# Design review: a minibinder against bacterial RecO

Target, the DNA repair protein RecO: MTPRAFSDEGIVLTRRSYAEADRILSVYSKDHGRLSLIAKGVRRPISKKRGHIEVFNQIKFQVVRGRGLDLMTEAEIIDNFSEIRKSLKKVVLAYYFMEVIGRTTHEGERHPELYVNILKYLRMLKTARELKKLRKQFVYESLNILGFWPKGKILLDPDAKLAEVTERDLSSVRVGKRLLK

Starting binder, 71 residues: MKVEDMTEEQKVEALEVLVRIVGGPGAVEEYADILGMSVEEFKKILSRILEVAKDIPEFQEEVEKAVEKLQ

Structure prediction before any mutation:
Amino acid sequence: MTPRAFSDEGIVLTRRSYAEADRILSVYSKDHGRLSLIAKGVRRPISKKRGHIEVFNQIKFQVVRGRGLDLMTEAEIIDNFSEIRKSLKKVVLAYYFMEVIGRTTHEGERHPELYVNILKYLRMLKTARELKKLRKQFVYESLNILGFWPKGKILLDPDAKLAEVTERDLSSVRVGKRLLK
Amino acid sequence: MKVEDMTEEQKVEALEVLVRIVGGPGAVEEYADILGMSVEEFKKILSRILEVAKDIPEFQEEVEKAVEKLQ
């Protein structure tokens, strides 16, 4: 039985602790869309150097198919976006970008232009001054790339459209009576 | 400076600044306005940041306090 493995690049959307020494990462990858990956042993004291993968890092990584979630076996940071991490407002905005992508994409759905656009906005954020404008531009362009709004058409309220898209997904899952809590 | 290049002292200081901002009068509203977010959305994002910071043992108690203030 031969395990399947591949290499890719991606942006870390979420990071949560799992078991005693592991993490589960949600990653928006260049070639495979959104992935859920287990990173084993990264919380052990001896692996402090390897445990430095953070939300909105650009990483290069290897994956091996696991029983449940796929396993991230190797990872190297391409860009940590440390310039962003010097400003709380910019960190919040970078986390907001990751949240928008997570809310508007489905696992495995590949959008090559979206990966490029996420990197573009994280790079712009390094030196940005007009953060409100940048935030709204990101929402508009993400909705456009994902097919929720036509390119070139003026969108007066990107936040309202984003909320509409997100509420449609919640309705589809029937979060109310069955998924409350 | 990269987060992984920070000393433990620098990480503690960064978290203490974050906790003060979250708990300070008017700071949450000011930052939400600068970003064009609702206060509710801004608080949710801060909570996610704090949840990631809890992996640093020195921050666990302060993170819990800050999360309660966001409630």
């Amino acid at each position: 039985m031969t395990p399947r493995a591949f290499s890719d690049e991606g942006i870390v959307l979420t990071r949560r602790s799992y078991a005693e020494a592991d993490r589960i990462l949600s990653v928006y990858s260049k070639d495979h869309g959104r992935l859920s990956l287990i990173a084993k042993g990264v919380r052990r004291p001896i692996s402090k150097k390897r445990g430095h993968i953070e939300v909105f890092n650009q990483i290069k990584f290897q994956v091996v198919r696991g029983r449940g979630l796929d396993l991230m076996t190797e990872a190297e940071i391409i860009d940590n976006f440390s310039e962003i991490r010097k400003s709380l407002k910019k960190v919040v905005l970078a986390y907001y970008f990751m949240e928008v992508i997570g809310r508007t994409t489905h696992e495995g759905e590949r959008h090559p232009e979206l990966y490029v656009n996420i990197l573009k906005y994280l790079r712009m954020l390094k030196t940005a001054r007009e953060l409100k404008k940048l935030r709204k531009q990101f929402v508009y362009e993400s909705l456009n790339i994902l097919g929720f709004w036509p390119k070139g058409k003026i969108l007066l309220d990107p936040d309202a459209k984003l909320a509409e898209v997100t509420e449609r997904d919640l309705s589809s899952v029937r979060v109310g009576k069955r998924l409350l809590k | 400076m990269k987060v992984e290049d920070m000393t433990e002292e620098q990480k503690v200081e960064a978290l203490e600044v974050l906790v003060r901002i979250v708990g300070g009068p008017g700071a949450v509203e000011e930052y939400a306005d600068i970003l064009g977010m609702s206060v509710e959305e801004f608080k949710k994002i801060l909570s996610r940041i704090l949840e990631v910071a809890k992996d640093i043992p020195e921050f666990q108690e302060e993170v819990e306090k800050a999360v309660e203030k966001l409630q």

The site on RecO is mostly helical. Leu88, Val91, Val92, Leu93, Tyr95 and Tyr96 form a nonpolar and aromatic surface, with Leu131 nearby. Charged target residues around it include Arg15, Glu54, Arg85, Lys89, Glu99, Lys132 and Arg135. The starting binder meets this site with helices 2 and 3 and the loop between them.

None of these binders has been made or assayed, so all structures and outcomes are computed. Each round edits the baseline, meaning the best design so far, and is compared with it.

## Helix 3 and the loop leading into it

Round 1 makes F42R, and next to the baseline this variant is predicted to bind far worse. The binder's Phe42 rests against target Val92, whereas the arginine variant cannot be placed reliably on RecO. A charged group is probably a poor replacement for a ring that covers a nonpolar side chain.

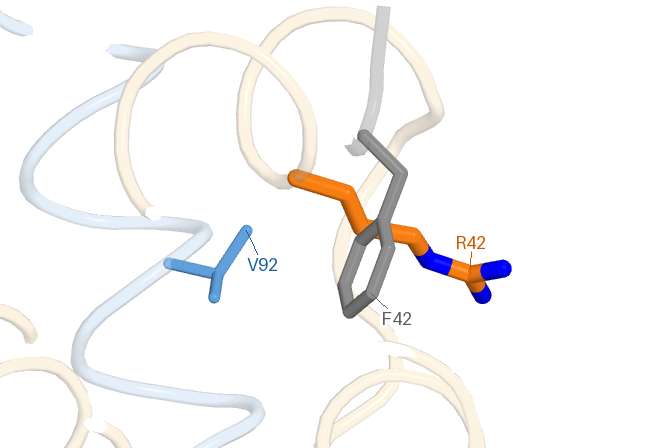
F42R is overlaid on the earlier pose beside target Val92, with the old side chain gray, the new one orange and the target residue blue. In every panel, a dashed line is a polar contact in that particular model; the text follows the consensus of the predictions, so the two can differ.

Carrying K43R in round 2, the binder is expected to bind better than the baseline. Neither lysine nor arginine at this helix 3 position keeps a steady hold on the target, and elsewhere binder Met37 loses its contact with target Arg135. The contacts do not explain the gain. K43R is carried forward.

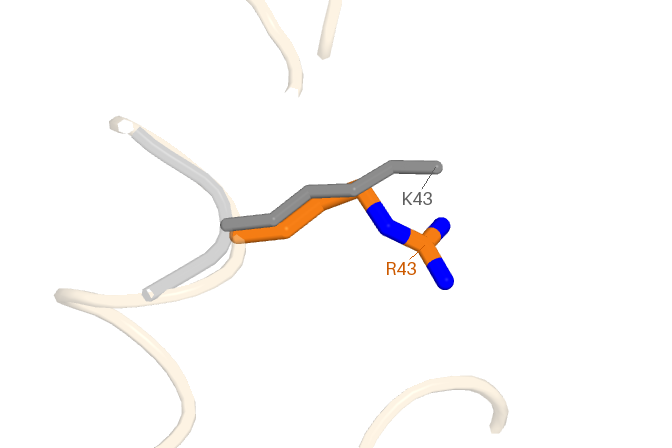
K43R is shown with no target residue near enough to draw.

Round 3 brings M37L, which greatly worsens predicted binding. In the binder's loop, Met37 lies against target Val92 and Tyr96. Leucine keeps Tyr96 and reaches target Arg135 but gives up Val92. Both side chains are nonpolar, so the likely issue is shape: branched leucine may not reach where flexible methionine does. Met37 stays.

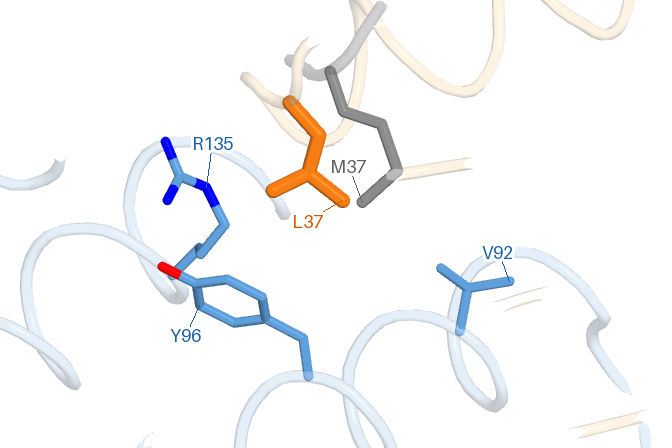
M37L is shown with target Val92, Tyr96 and Arg135.

## Helix 2 beside target Val92

Once L35D is made in round 4, the modelled interaction is severely undermined. Binder Leu35 nestles against target Val92, Leu93 and Leu131, while its backbone hydrogen-bonds to target Arg135. With aspartate, no dependable bound arrangement emerges. The short, charged side chain probably cannot reproduce leucine's nonpolar fit, and the edit is dropped.

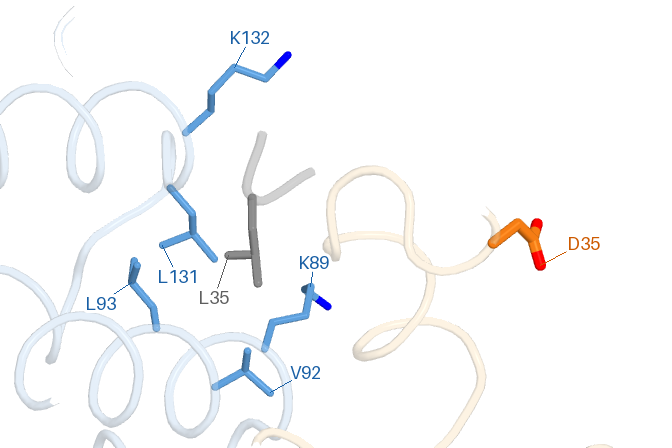
L35D is overlaid on the earlier pose among target Lys89, Val92, Leu93, Leu131 and Lys132.

## The helices around target Leu88 and Val92

Round 5 pairs A53V with E58P, and the variant is predicted to perform far better than the baseline. In binder helix 3, Ala53 only grazes target Arg15, whereas Val53 sits against target Leu88. In helix 4, Glu58 has no lasting contact, and Pro58 just brushes target Arg85.

The binder also shifts on the target. Its Leu18 and Val22 now meet target Leu88, and its Glu30 forms a salt bridge with target Lys89. In exchange, binder Val19 and Leu35 lose their packing against target Leu88 and Leu131 respectively, and the backbone hydrogen bond between binder Ile34 and target Lys132 disappears. Better nonpolar cover for Leu88 may explain the gain, but neither edit is tested alone. Both join the baseline.

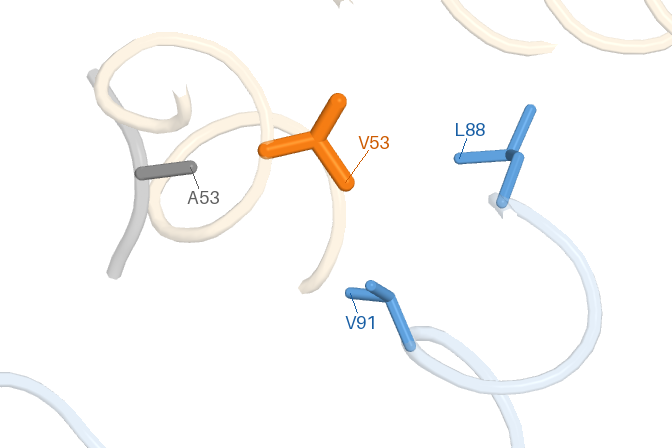
A53V is shown near target Leu88 and Val91, with the old binder overlaid on the new pose.

The A14G variant of round 6, modelled in complex with the target, is seemingly a much weaker binder. Neither residue at this helix 1 position holds a target contact. Elsewhere, binder Arg48 is no longer close to the like-charged target Arg103, which does not account for a loss. Glycine may destabilize the helix. Ala14 remains.

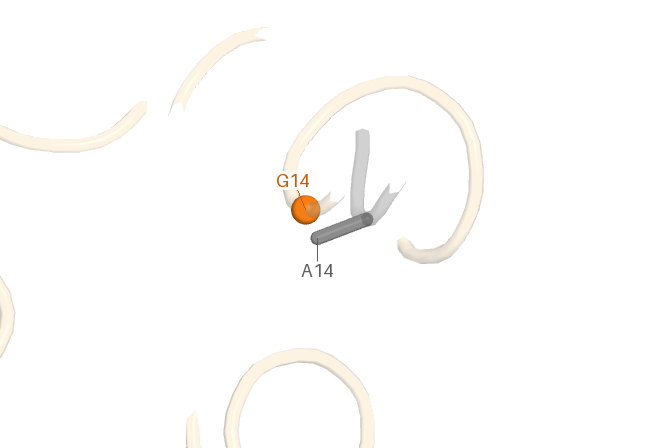
A14G is shown with no target residue within drawing range.

In round 7, the L35Y variant is computed to bind far worse than the baseline. Binder Leu35 now touches target Val92, Leu93 and Tyr96 and keeps its backbone hydrogen bond to target Arg135. Tyrosine leaves the binder's placement uncertain and is not kept. Its bulky ring and hydroxyl may fit this nonpolar spot poorly, suggesting that being uncharged is not enough.

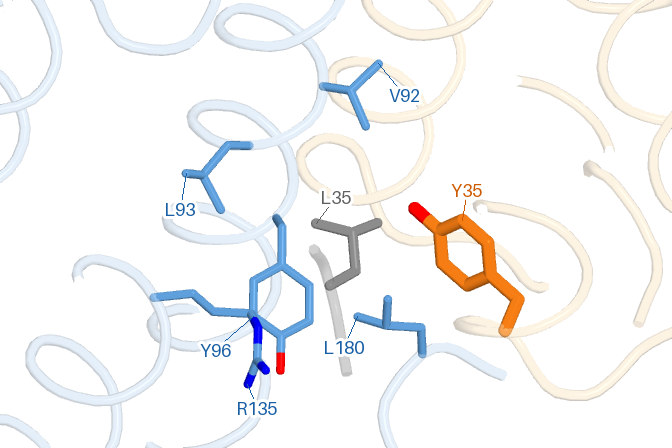
L35Y is overlaid on the earlier pose near target Val92, Leu93, Tyr96, Arg135 and Leu180.

With K65E in round 8, the binder is expected to bind worse than the baseline. This helix 4 position makes no persistent target contact with either side chain. Reversing the charge might disturb the binder's own electrostatics, but the contacts offer no explanation. Lys65 is retained.

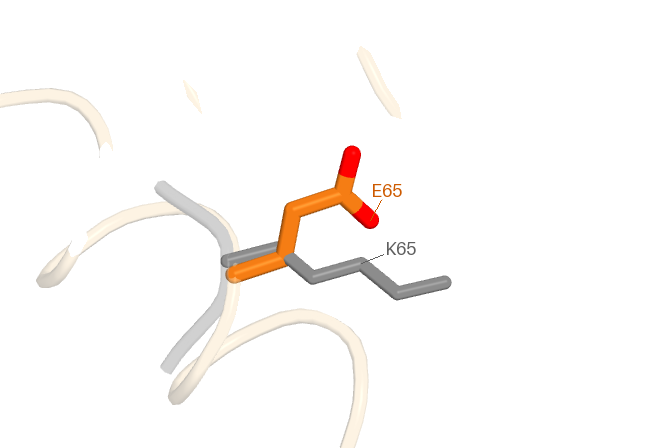
K65E is shown without target residues, as none lies close enough.

Round 9 tries V19I, which improves predicted binding. In binder helix 1, valine and isoleucine alike only skim target Leu88, so the contacts leave the gain unexplained. The extra carbon may improve packing within the binder. V19I enters the baseline alongside K43R, A53V and E58P.

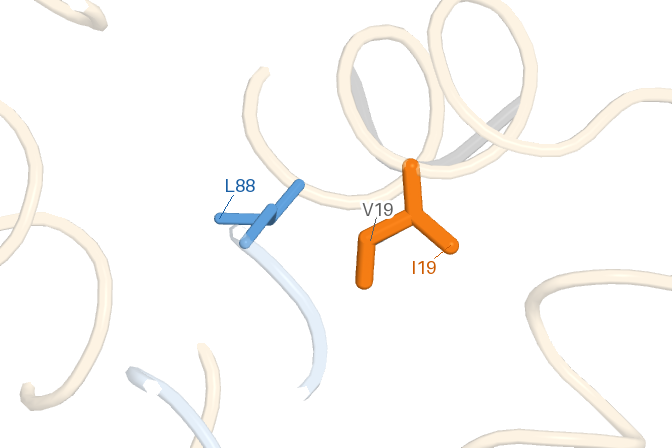
V19I is shown beside target Leu88.

## Helix 2, from target Lys89 to Tyr96

Once E30Y and L35K are made together in round 10, the predicted interaction is greatly weakened. In the baseline, binder Glu30 pairs with target Lys89, and binder Leu35 lies against target Val92, Leu93 and Tyr96. The variant has no trustworthy pose. One edit removes a complementary charge and the other puts a charge on a nonpolar surface, but this round cannot separate their effects. Neither is kept.

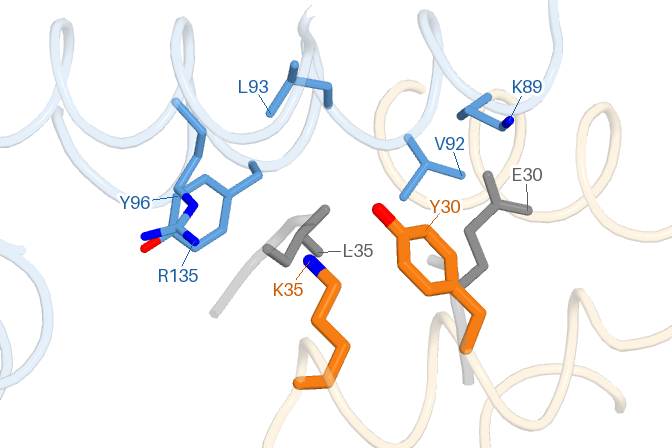
E30Y and L35K are overlaid on the earlier pose with target Lys89, Val92, Leu93, Tyr96 and Arg135.

Round 11 takes L35K alone, and in the model it performs far worse than the baseline. Leucine's fit against target Val92, Leu93 and Tyr96 again gives way to an uncertain placement, plausibly because lysine's charge is costly to bury. L35K is thus enough for a large loss and is discarded, while the effect of E30Y remains unknown.

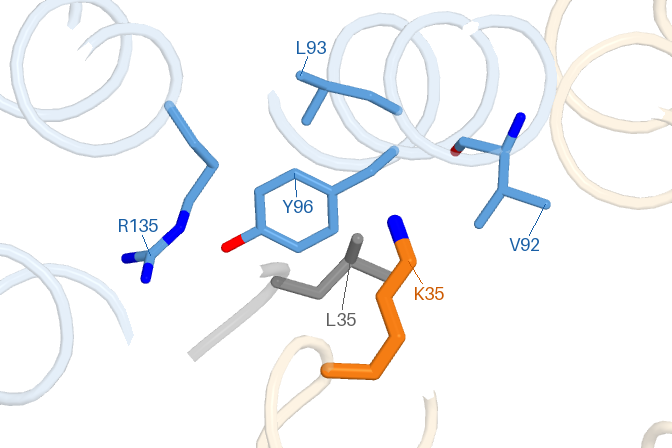
L35K is overlaid on the earlier pose with target Val92, Leu93, Tyr96 and Arg135.

## The surface around target Tyr95

Modelled with the target in round 12, the R48L variant appears to be a much weaker binder. Binder Arg48 hydrogen-bonds to target Tyr95 and forms a salt bridge with target Glu99. Leucine touches both but can make neither bond, which is the likely cost. The pose also moves: binder Ile19 settles against target Leu88, binder Tyr31 loses its hydrogen bond to the backbone of target Lys89, and binder Asp33 stops packing against target Lys132. Arg48 stays.

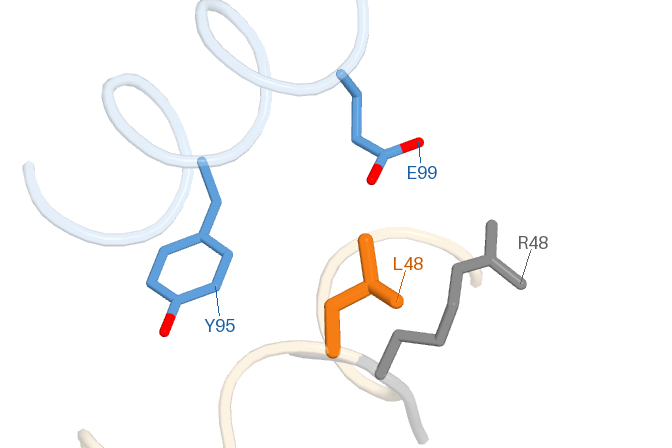
R48L is shown with target Tyr95 and Glu99.

In round 13, the I49V variant is predicted to bind far worse than the baseline. Ile49 of binder helix 3 spans target Val92 and Tyr95, while valine, one carbon smaller, reaches only Tyr95. As with M37L, a conservative edit loses contact with Val92, suggesting that close cover of this residue matters. The baseline is unchanged.

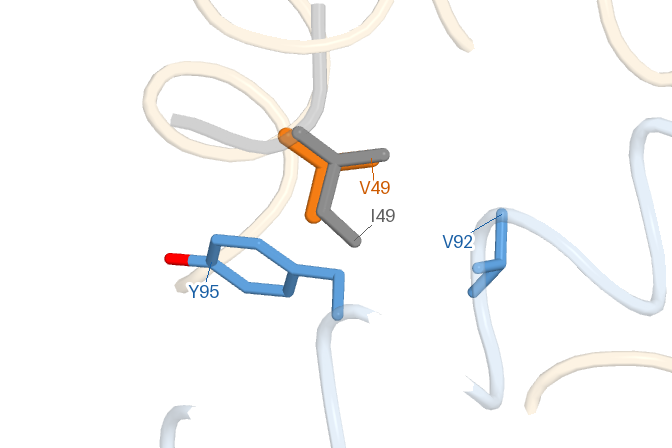
I49V is shown with target Val92 and Tyr95.

Carrying L35R in round 14, the binder is expected to bind far worse than the baseline. In place of leucine's contacts with target Val92, Leu93 and Tyr96, the model finds no convincing complex. Acidic, basic and aromatic replacements have all fared badly, so this position probably needs a compact nonpolar side chain. Leu35 is kept.

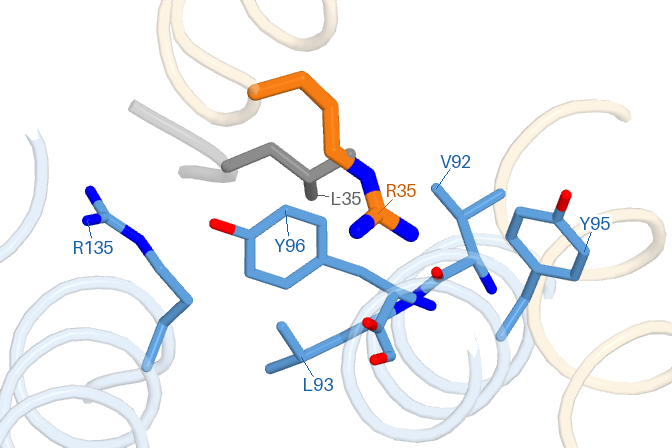
L35R is overlaid on the earlier pose among target Val92, Leu93, Tyr95, Tyr96 and Arg135.

## The binder's N-terminal loop and helix 4

Round 15 introduces E4K, which leaves predicted binding about the same. Neither glutamate nor lysine in this binder loop engages the target steadily, which fits the neutral result. The baseline keeps Glu4.

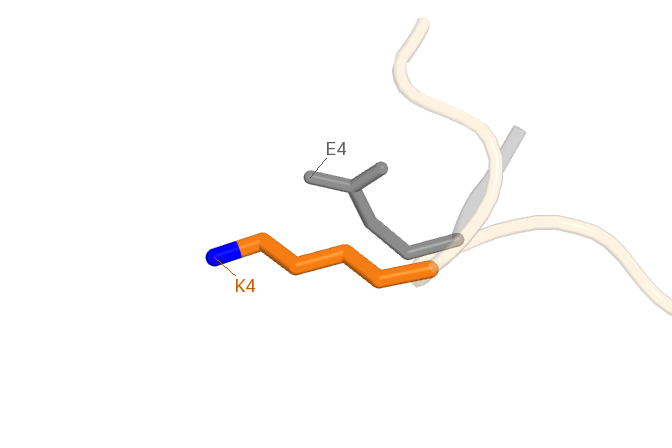
E4K is shown with no target residue close enough to include.

Once F59R is made in round 16, the computed interaction is sharply undermined. Phe59 in binder helix 4 leans on target Ser87 and Leu88, whereas arginine makes no stable target contact. The ring likely helps shield Leu88 from water, a role that suits a charged side chain poorly. Phe59 remains.

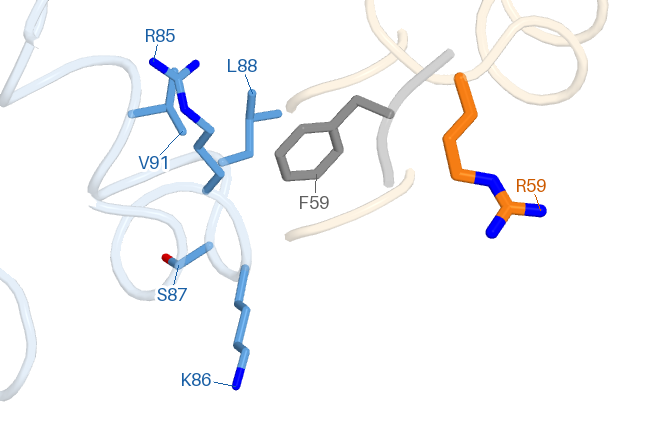
F59R is shown with target Arg85, Lys86, Ser87, Leu88 and Val91.

## The charged edges of the site

In round 17, the D33P variant is predicted to perform far worse than the baseline. Binder Asp33 lies against target Lys132 and forms a salt bridge with it, while proline hardly reaches it. The binder shifts, losing the Glu30 salt bridge and the Tyr31 hydrogen bond to target Lys89, along with the contact between its Phe59 and target Ser87. Proline removes a charge and may also distort helix 2, since it lacks a backbone hydrogen-bond donor. The edit is dropped.

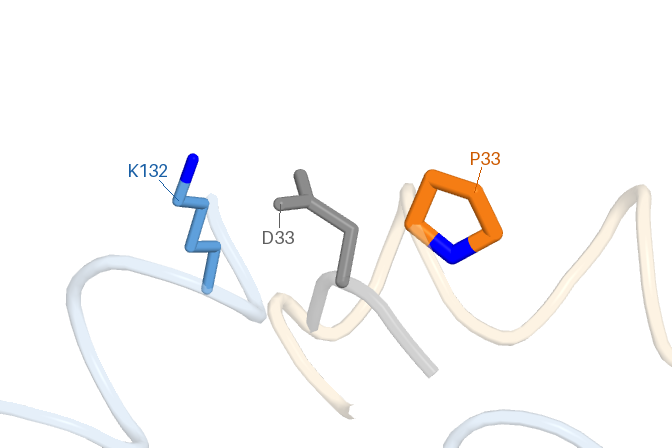
D33P is shown beside target Lys132.

Round 18 combines L18K and I56E, and the modelled variant is seemingly a far weaker binder. At binder position 18, lysine touches target Leu88 as leucine does. Binder Ile56, in a loop, rests on target Arg85 and Val91. Glutamate leaves Val91, forms a salt bridge with Arg85 and lies against target Arg15 and the like-charged Glu54.

As the pose shifts, binder Val53 gains contact with target Tyr95, but binder Val52 loses it and binder Arg48 loses its hydrogen bond there. Binder Val22 also leaves target Leu88. Charge repulsion and poorer nonpolar cover may outweigh the new salt bridge, though the loss cannot be assigned to either edit. Neither is kept.

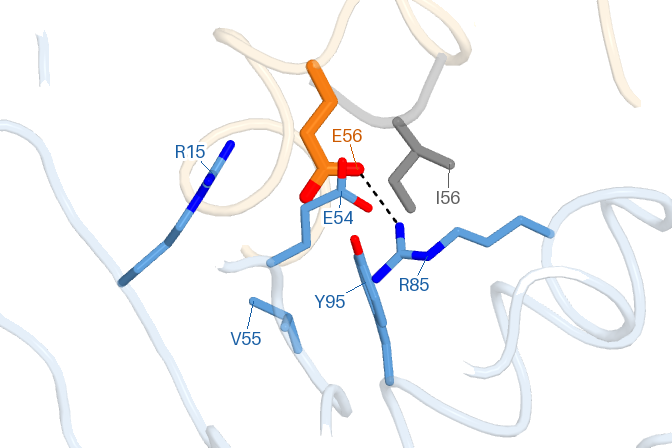
I56E is shown with target Arg15, Glu54, Val55, Arg85 and Tyr95, with the old binder overlaid on the new pose.

## What RecO wants from a binder

The best design is the round 9 baseline, carrying V19I, K43R, A53V and E58P. It is predicted to bind far better than the start, and its interface is modelled with confidence.

Final binder: MKVEDMTEEQKVEALEVLIRIVGGPGAVEEYADILGMSVEEFRKILSRILEVVKDIPPFQEEVEKAVEKLQ

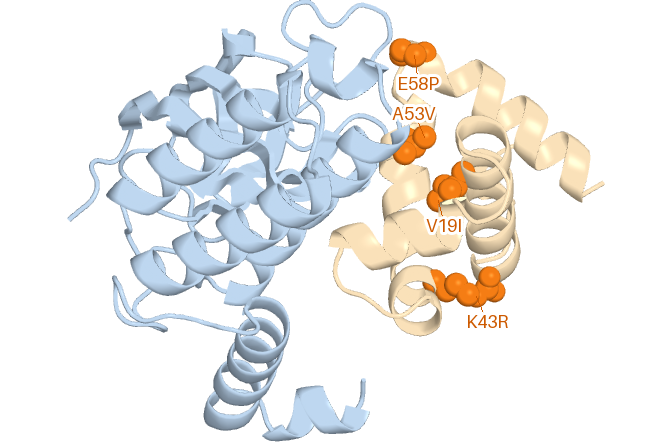
The final complex is shown with the target pale blue, the binder pale orange and the side chains that differ from the start as orange spheres.

The predictions favor closely fitted nonpolar side chains over target Val92 and its neighbors. On the binder, that means leucine at 35, methionine at 37, phenylalanine at 42 and isoleucine at 49. They also favor the arrangement in which binder Leu18, Val22, Tyr31, Val53 and Phe59 surround target Leu88, reached by making A53V and E58P together.

At the edges, the favored design matches charges, with binder Arg48 facing target Glu99 and binder Asp33 facing target Lys132. Binder Glu30 and Asp55 likewise pair with target Lys89 and Arg15, though no round isolates their value. The predictions also prefer binder Ala14, Ile19, Arg43 and Lys65 to the alternatives tried, despite little or no target contact.

They argue against putting charge at binder positions 35, 42 and 59, tyrosine at 35, leucine at 37 or 48, or a shorter side chain at 49. They also disfavor the helix-weakening choices of glycine at 14 and proline at 33.